How can an antibody cover a patch of exposed hydrophobic side chains while also satisfying the charges around it? This is the problem posed by a bacterial Pleckstrin homology domain-containing protein from Lactococcus, where leucines, an isoleucine, a tryptophan and a phenylalanine lie beside lysines, an arginine and a glutamate.

The target sequence is: MNLLTIEKDRLIIEPKGLDKIWSFTNKIEIPFKNIISVSIDKKITNERKGIRLLGLATFSKWSGTFISKKEKNFWNVTRTETPIVIALRNEKFKRLIIGVANAEEWAIKLNRLVTH

The starting antibody Fv is: VH: DVQLQESGPSLVKPSQTLSLTCSVTGDSVSSDLWSWIRKFPGNRLEYMGYVDDSGSTYYNPSLKSRISITRDTSKNQYYLDLNSVTTEDTATYYCANVKGEYWGQGTLVTVSA VL: DIVLTQSPATLSVTPGNSVSLSCRASQSVFNLFHWYQQKSHESPRLLIKAASIRMSGIPSRFSGSGSGTDFTLSINSVETEDFGMYFCQQIAGPPFTFGGGTKLEIK

Structure prediction before any mutation:
Amino acid sequence: MNLLTIEKDRLIIEPKGLDKIWSFTNKIEIPFKNIISVSIDKKITNERKGIRLLGLATFSKWSGTFISKKEKNFWNVTRTETPIVIALRNEKFKRLIIGVANAEEWAIKLNRLVTH
Amino acid sequence: DVQLQESGPSLVKPSQTLSLTCSVTGDSVSSDLWSWIRKFPGNRLEYMGYVDDSGSTYYNPSLKSRISITRDTSKNQYYLDLNSVTTEDTATYYCANVKGEYWGQGTLVTVSA
Amino acid sequence: DIVLTQSPATLSVTPGNSVSLSCRASQSVFNLFHWYQQKSHESPRLLIKAASIRMSGIPSRFSGSGSGTDFTLSINSVETEDFGMYFCQQIAGPPFTFGGGTKLEIK
Repeated sequence: MNLLTIEKDRLIIEPKGLDKIWSFTNKIEIPFKNIISVSIDKKITNERKGIRLLGLATFSKWSGTFISKKEKNFWNVTRTETPIVIALRNEKFKRLIIGVANAEEWAIKLNRLVTH
Repeated sequence: DVQLQESGPSLVKPSQTLSLTCSVTGDSVSSDLWSWIRKFPGNRLEYMGYVDDSGSTYYNPSLKSRISITRDTSKNQYYLDLNSVTTEDTATYYCANVKGEYWGQGTLVTVSA
Repeated sequence: DIVLTQSPATLSVTPGNSVSLSCRASQSVFNLFHWYQQKSHESPRLLIKAASIRMSGIPSRFSGSGSGTDFTLSINSVETEDFGMYFCQQIAGPPFTFGGGTKLEIK
């Protein structure tokens, strides 16, 4: 599970608890200008994650940095969570695939902040 | 840079509570997971437990109900209490983040009558 | 508890030669596994995270390999500052246990 917060002109993504350990990540900071789009995709956990560079991958949980088609993606989600997908520009990650509380509310909120 | 420093008594009598403080600088204690680890004479390391970023704790079952780990976010510190110590608790005690990136210098605690 | 077994307990080497240290886990820890160096009177120093990723400032003569249950730390052309204790640790499940250590000493 990840905690999302907004600070000034940026989104803060914080893996919680042991997810910090297994993802090797304490937080990710993304300026709003670098967010392309935010969507909800329950089927994305069926997507091929590619090569695990750093983190945990099991049948039901993915936490960390994965490379697919020469693109780095950050995953921190379980199969039972509703993942939010954040597509990025000008960042080391092309996408963040993360489980969050109130995913629908966050998707609406963030898309309003990145229209233009 | 993140730095950790242990403080507390170097000598504790059997049956007393061993109490240690870890002072954290360069990061918030609420932004990471923090461990207590001890090294016995003979170079054996034992993972004692952690406090997580929400204040929840994990304790090694080998220490049963003797261990307590707490934190104070206003002082940016976290603590170890080990109850009912015996001479077998003599060790060097380390604070560290759970990822193992940052360690205190270690403090030797001797349990002796 | 996940048991980590390090071998050998002591490894004697002439500076300039290469060595390998072994750590075996009692069950799969994936790549959630670390190597540490500890010199006399110092704290443990994280050398290799996630089985194979060298920490910043660690010389390139140190490398880690393995996944699952069998892990190796390799030191190519050992230097005099490399002597000391080496510990493995798993972070796959608490308690985040350590191996018993390998002492690297001058031959």

Numbering runs sequentially along each chain. All structures here are computational predictions, and all outcomes are calculated from their interfaces rather than measured.

At the start, heavy-chain L33, Y50 and V98 gather around target L18 and I21, while heavy-chain D53 pairs with target K16 and K20. The light chain covers target W22, F24, L54 and L56. Each step is compared with the baseline, the best design so far.

What does light-chain L32→M/M55→A/A92→G do? Predicted binding is about the same, and the baseline stands. In CDR-L1, M32 keeps leucine's contacts with target W22, F24 and L56 and adds G55, suggesting that one flexible hydrophobic side chain can replace another. Light-chain position 55 has no steady target contact either way, and position 92 still only grazes target W22.

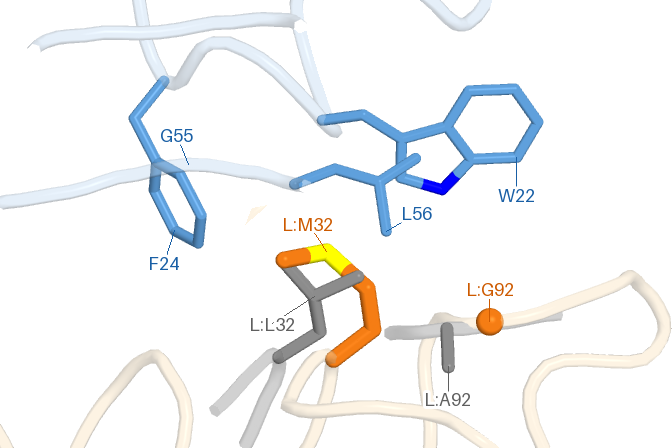
Light-chain L32→M/A92→G beside target W22, F24, G55 and L56, with old side chains gray, new ones orange and target residues blue. In every panel, a dashed line is a polar contact in that particular model; only those that persist from model to model count as bonds in the text.

How does heavy-chain Y50→F fare with light-chain L32→F? The pair ranks about level with the baseline and is not kept. Heavy-chain F50 still rests against target L18, so the tyrosine hydroxyl appears dispensable. Light-chain F32 covers the same patch as leucine, plus target G55, although light-chain I91 loses its contacts with target W22 and F24. Gains and losses may cancel.

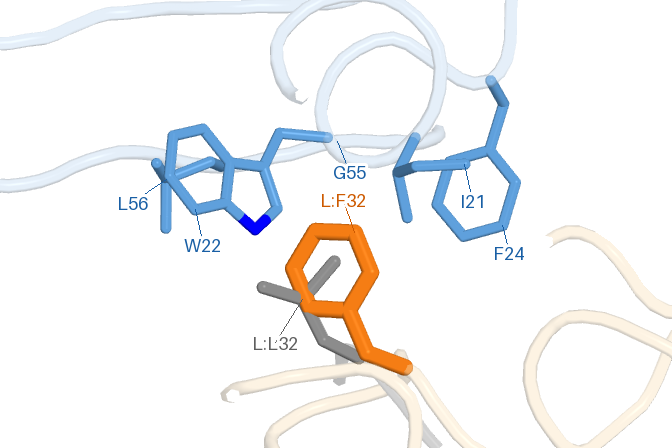
Light-chain L32→F with target I21, W22, F24, G55 and L56.

What follows from heavy-chain S30→D with light-chain F30→M/N31→E? Predicted binding is stronger, and this becomes the baseline. In CDR-L1, N31 only brushes target R52, whereas the longer, negatively charged E31 forms a salt bridge with it. Neighbouring M30 keeps the contact with target L56 and also lies against R52. Heavy-chain D30 makes no steady contact, so engaging the arginine is the likeliest explanation, though no mutation is tested alone.

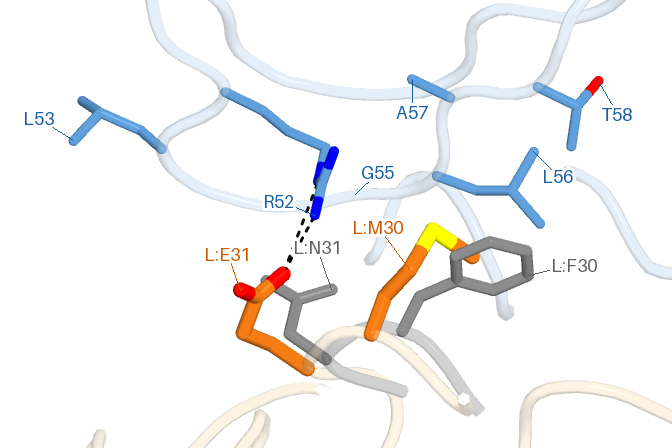
Light-chain F30→M/N31→E near target R52, G55 and L56.

What about heavy-chain D32→N/D53→N with light-chain H34→R? The variant ranks far worse and is discarded. It yields no reliable pose, so only the old contacts offer clues. In CDR-H2, D53 forms salt bridges with target K16 and K20, which neutral asparagine cannot do. A long, charged arginine at light-chain position 34, near target F24, could also contribute.

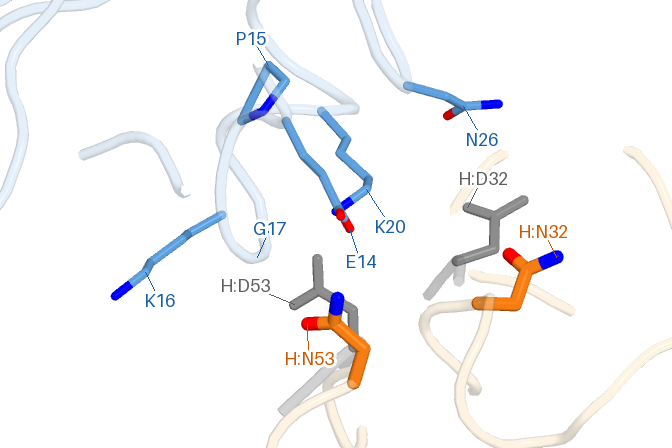
Heavy-chain D32→N/D53→N with target E14, K16, G17, K20 and N26.

How does the complex respond to heavy-chain K99→Q with light-chain A92→G? The modelled interaction gets stronger, and both mutations join the baseline. In CDR-H3, Q99 retains lysine's packing against target I21 and F24 but exchanges a hydrogen bond to N26 for one to the I21 backbone. A neutral amide plausibly suits these hydrophobic surroundings better than a charge. Light-chain G92 hardly meets target W22, but a contribution from it cannot be excluded.

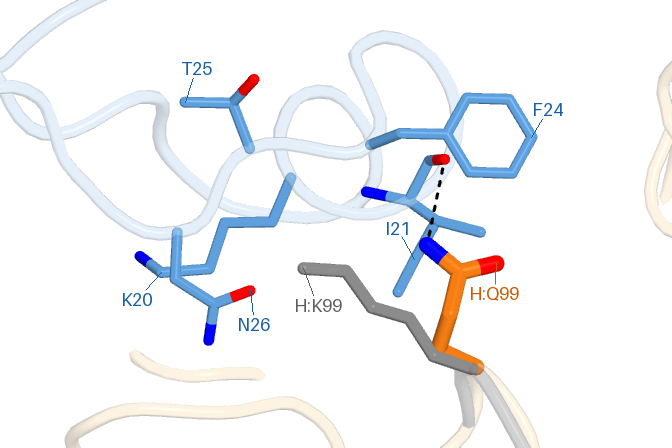
Heavy-chain K99→Q beside target I21, F24 and N26.

What happens with heavy-chain Y50→A and light-chain A50→V/G92→K? The combination is predicted to impair binding and is dropped. Heavy-chain A50 no longer reaches target L18, although other antibody residues pick up contacts there. Light-chain V50 gains target L54 as light-chain I53 loses it, and light-chain K92 adds a backbone hydrogen bond to target W22. These additions may not repay the loss of the aromatic ring.

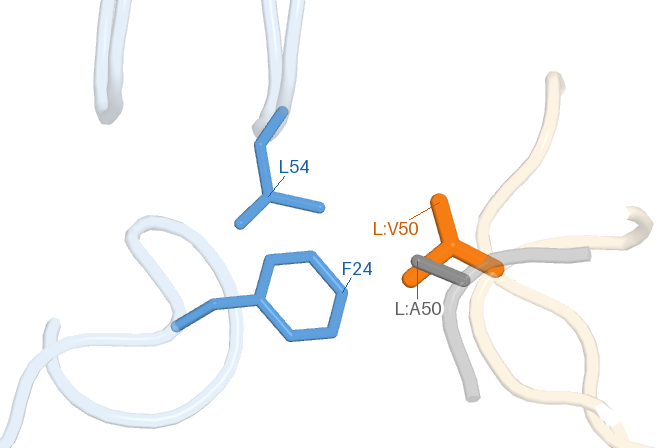
Light-chain A50→V with target F24 and L54.

Where does heavy-chain S31→G/L33→R rank? Far worse than the baseline, which stays, and no dependable pose emerges. In CDR-H1, L33 nestles against target G17, L18, K20 and I21, while S31 is peripheral. Arginine would bring a positive charge to hydrophobic residues and a lysine, making it the more probable cause.

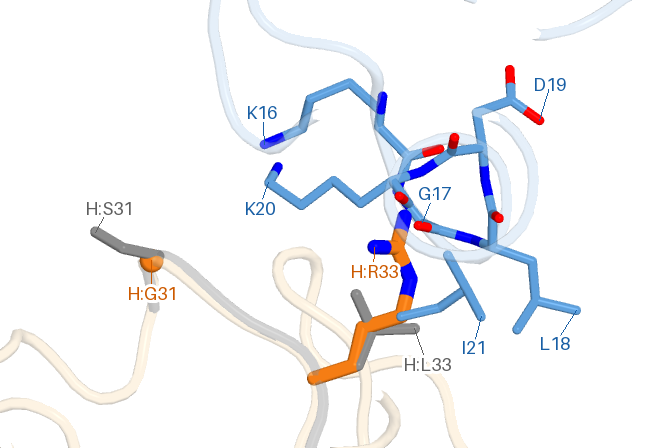
Heavy-chain S31→G/L33→R laid onto the baseline pose, near target G17, L18, K20 and I21.

What is the effect of heavy-chain D32→Q/Q99→I with light-chain I53→F? Predicted binding is weaker, so the baseline holds. Heavy-chain I99 still touches target I21 and F24, but its side chain cannot make glutamine's hydrogen bond to the I21 backbone. That loss may outweigh the added packing of heavy-chain Q32 against target N26 and light-chain F53 against target L53.

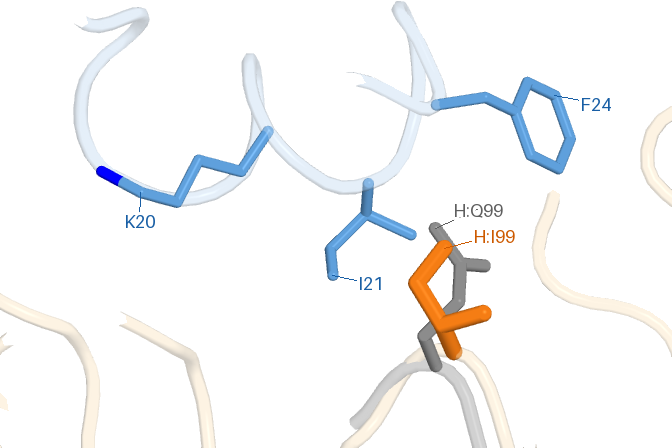
Heavy-chain Q99→I beside target K20, I21 and F24.

How does heavy-chain L33→W/Y50→I combine with light-chain E31→Y? This step ranks far worse and is set aside, with no trustworthy pose to inspect. It replaces both heavy-chain residues that cover target L18 and removes the charge paired with target R52. Tryptophan may be too bulky for leucine's place, but the effects cannot be separated.

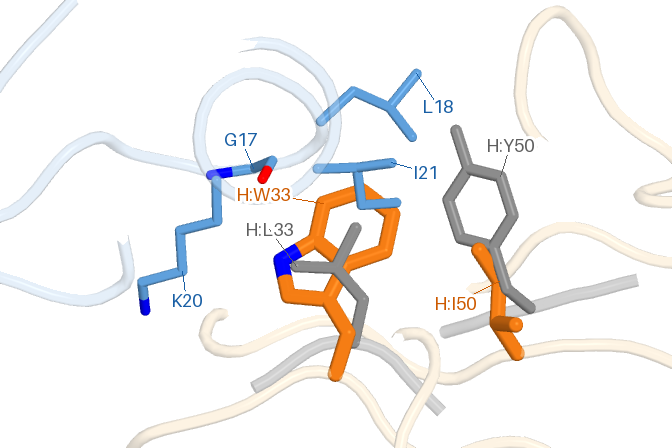
Heavy-chain L33→W/Y50→I with target G17, L18, K20 and I21.

What comes of light-chain E31→Y/F96→G? It is predicted to destabilize the complex greatly and is not adopted. Y31 lies against target R52 without a salt bridge, and G96 in CDR-L3 gives up the ring that touches target L18. Light-chain I91 also loses its backbone hydrogen bond to target W22. Lost charge pairing and lost packing probably both matter.

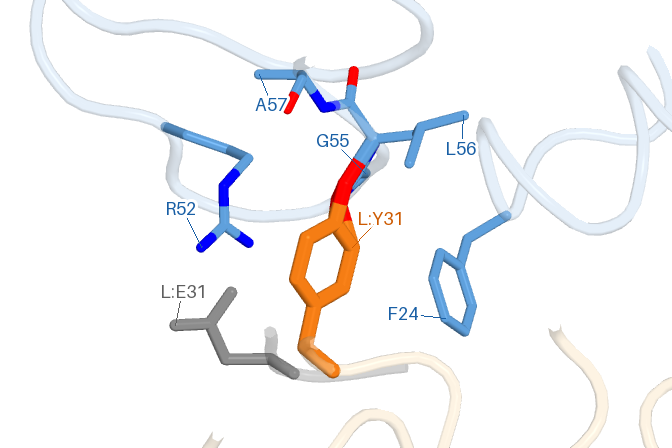
Light-chain E31→Y near target R52, G55 and L56.

What does light-chain M30→F/I53→V/G92→R change? Predicted binding is essentially unchanged, and so the baseline remains. F30 keeps target L56 while trading R52 for T58, the shorter V53 scarcely reaches target L54, and R92 adds a backbone hydrogen bond to target W22. These positions seem tolerant, which hints that light-chain E31 matters more than M30 in the earlier gain.

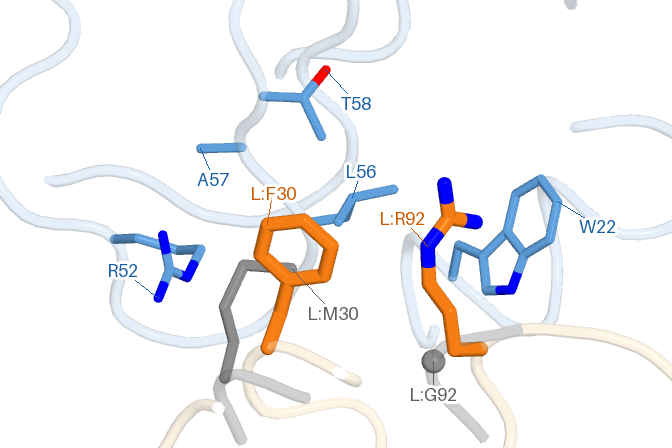
Light-chain M30→F/G92→R with target W22, R52, L56 and T58.

How does heavy-chain D53→Q/V98→F compare? It ranks far worse, cannot be placed with confidence, and is left behind. Like asparagine earlier, glutamine removes the charge facing target K16 and K20. Both results point to a need for the aspartate, though neither isolates it, and phenylalanine might crowd the spot where V98 meets target I21.

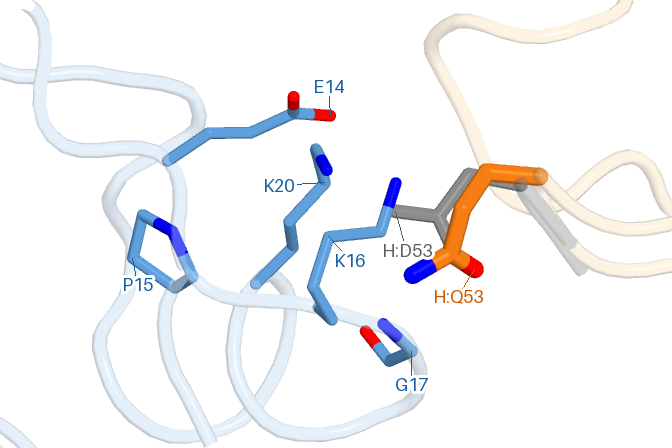
Heavy-chain D53→Q laid onto the baseline pose, near target E14, K16, G17 and K20.

What results from light-chain A50→L/I91→L? The modelled interaction gets much weaker, and neither mutation is kept. In CDR-L3, L91 holds target I21 and W22 but loses F24. In CDR-L2, L50 reaches target L54 while I53 loses it, as with valine earlier. Heavy-chain Q99 also loses its hydrogen bond to target I21. Shape seems to matter here even when hydrophobic character is preserved.

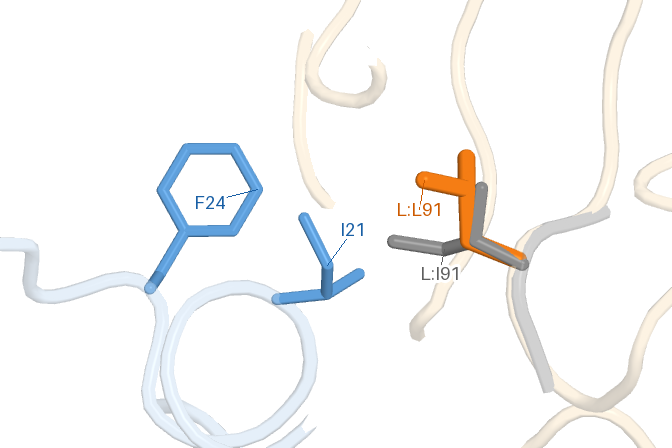
Light-chain I91→L beside target I21 and F24.

What if heavy-chain S31→Y accompanies light-chain L32→E? Predicted binding is much weaker, leaving the baseline in place. Light-chain E32 keeps target F24 but loses W22 and L56. Since methionine and phenylalanine are tolerated there, a carboxylate in this hydrophobic patch is the likely problem. A new backbone hydrogen bond from heavy-chain Y31 to target N26 does not compensate.

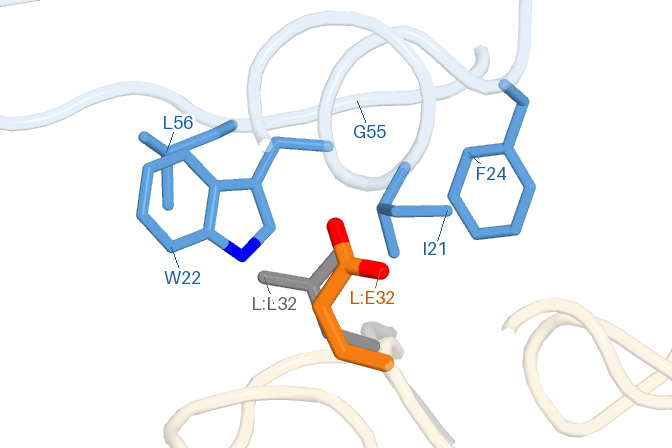
Light-chain L32→E with target W22, F24 and L56.

How does heavy-chain Q99→R fare with light-chain E31→N/I91→M? The set is predicted to impair binding severely and is rejected. Heavy-chain R99 hydrogen-bonds to target N26 and the K20 backbone, but both it and light-chain M91 lose their packing against target I21 and F24. Light-chain N31 also forfeits the salt bridge to target R52. The new polar contacts apparently cannot offset these losses.

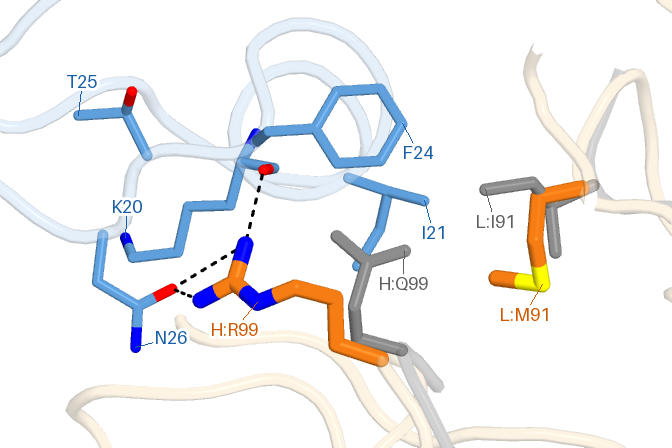
Heavy-chain Q99→R and light-chain I91→M near target K20, I21, F24 and N26.

The best design carries heavy-chain S30→D/K99→Q and light-chain F30→M/N31→E/A92→G. It ranks better than the start, and its interface is predicted with confidence.

Its sequence is: VH: DVQLQESGPSLVKPSQTLSLTCSVTGDSVDSDLWSWIRKFPGNRLEYMGYVDDSGSTYYNPSLKSRISITRDTSKNQYYLDLNSVTTEDTATYYCANVQGEYWGQGTLVTVSA VL: DIVLTQSPATLSVTPGNSVSLSCRASQSVMELFHWYQQKSHESPRLLIKAASIRMSGIPSRFSGSGSGTDFTLSINSVETEDFGMYFCQQIGGPPFTFGGGTKLEIK

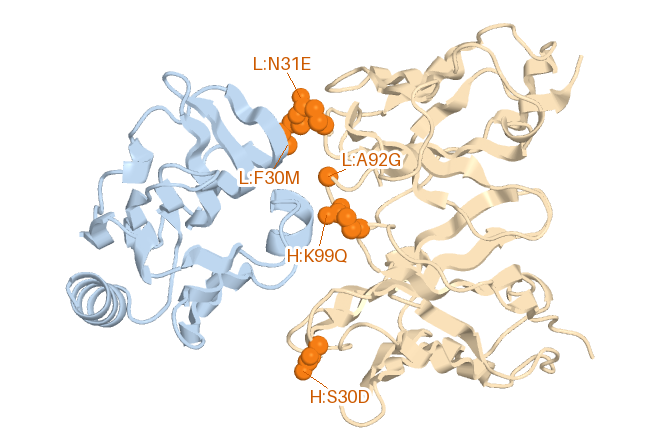
The whole final complex, with the target pale blue, the antibody pale orange and side chains that differ from the start as orange spheres.

The predictions favor a closely fitted hydrophobic centre flanked by acidic residues, although each position's role is inferred from grouped mutations. Around target L18 and I21, they favor heavy-chain L33 and V98, with aromatic rings at heavy-chain position 50 and light-chain position 96. Around target W22 and F24, they favor light-chain I91, a small light-chain A50 and a hydrophobic side chain at light-chain position 32. Heavy-chain Q99 supplies both packing and a hydrogen bond to the target backbone. At the edges, heavy-chain D53 pairs with target K16 and K20, and light-chain E31 with target R52. The changes to avoid, by these predictions, are neutralizing those acids, putting charge or excess bulk into the centre, and stripping away the rings that cover target L18.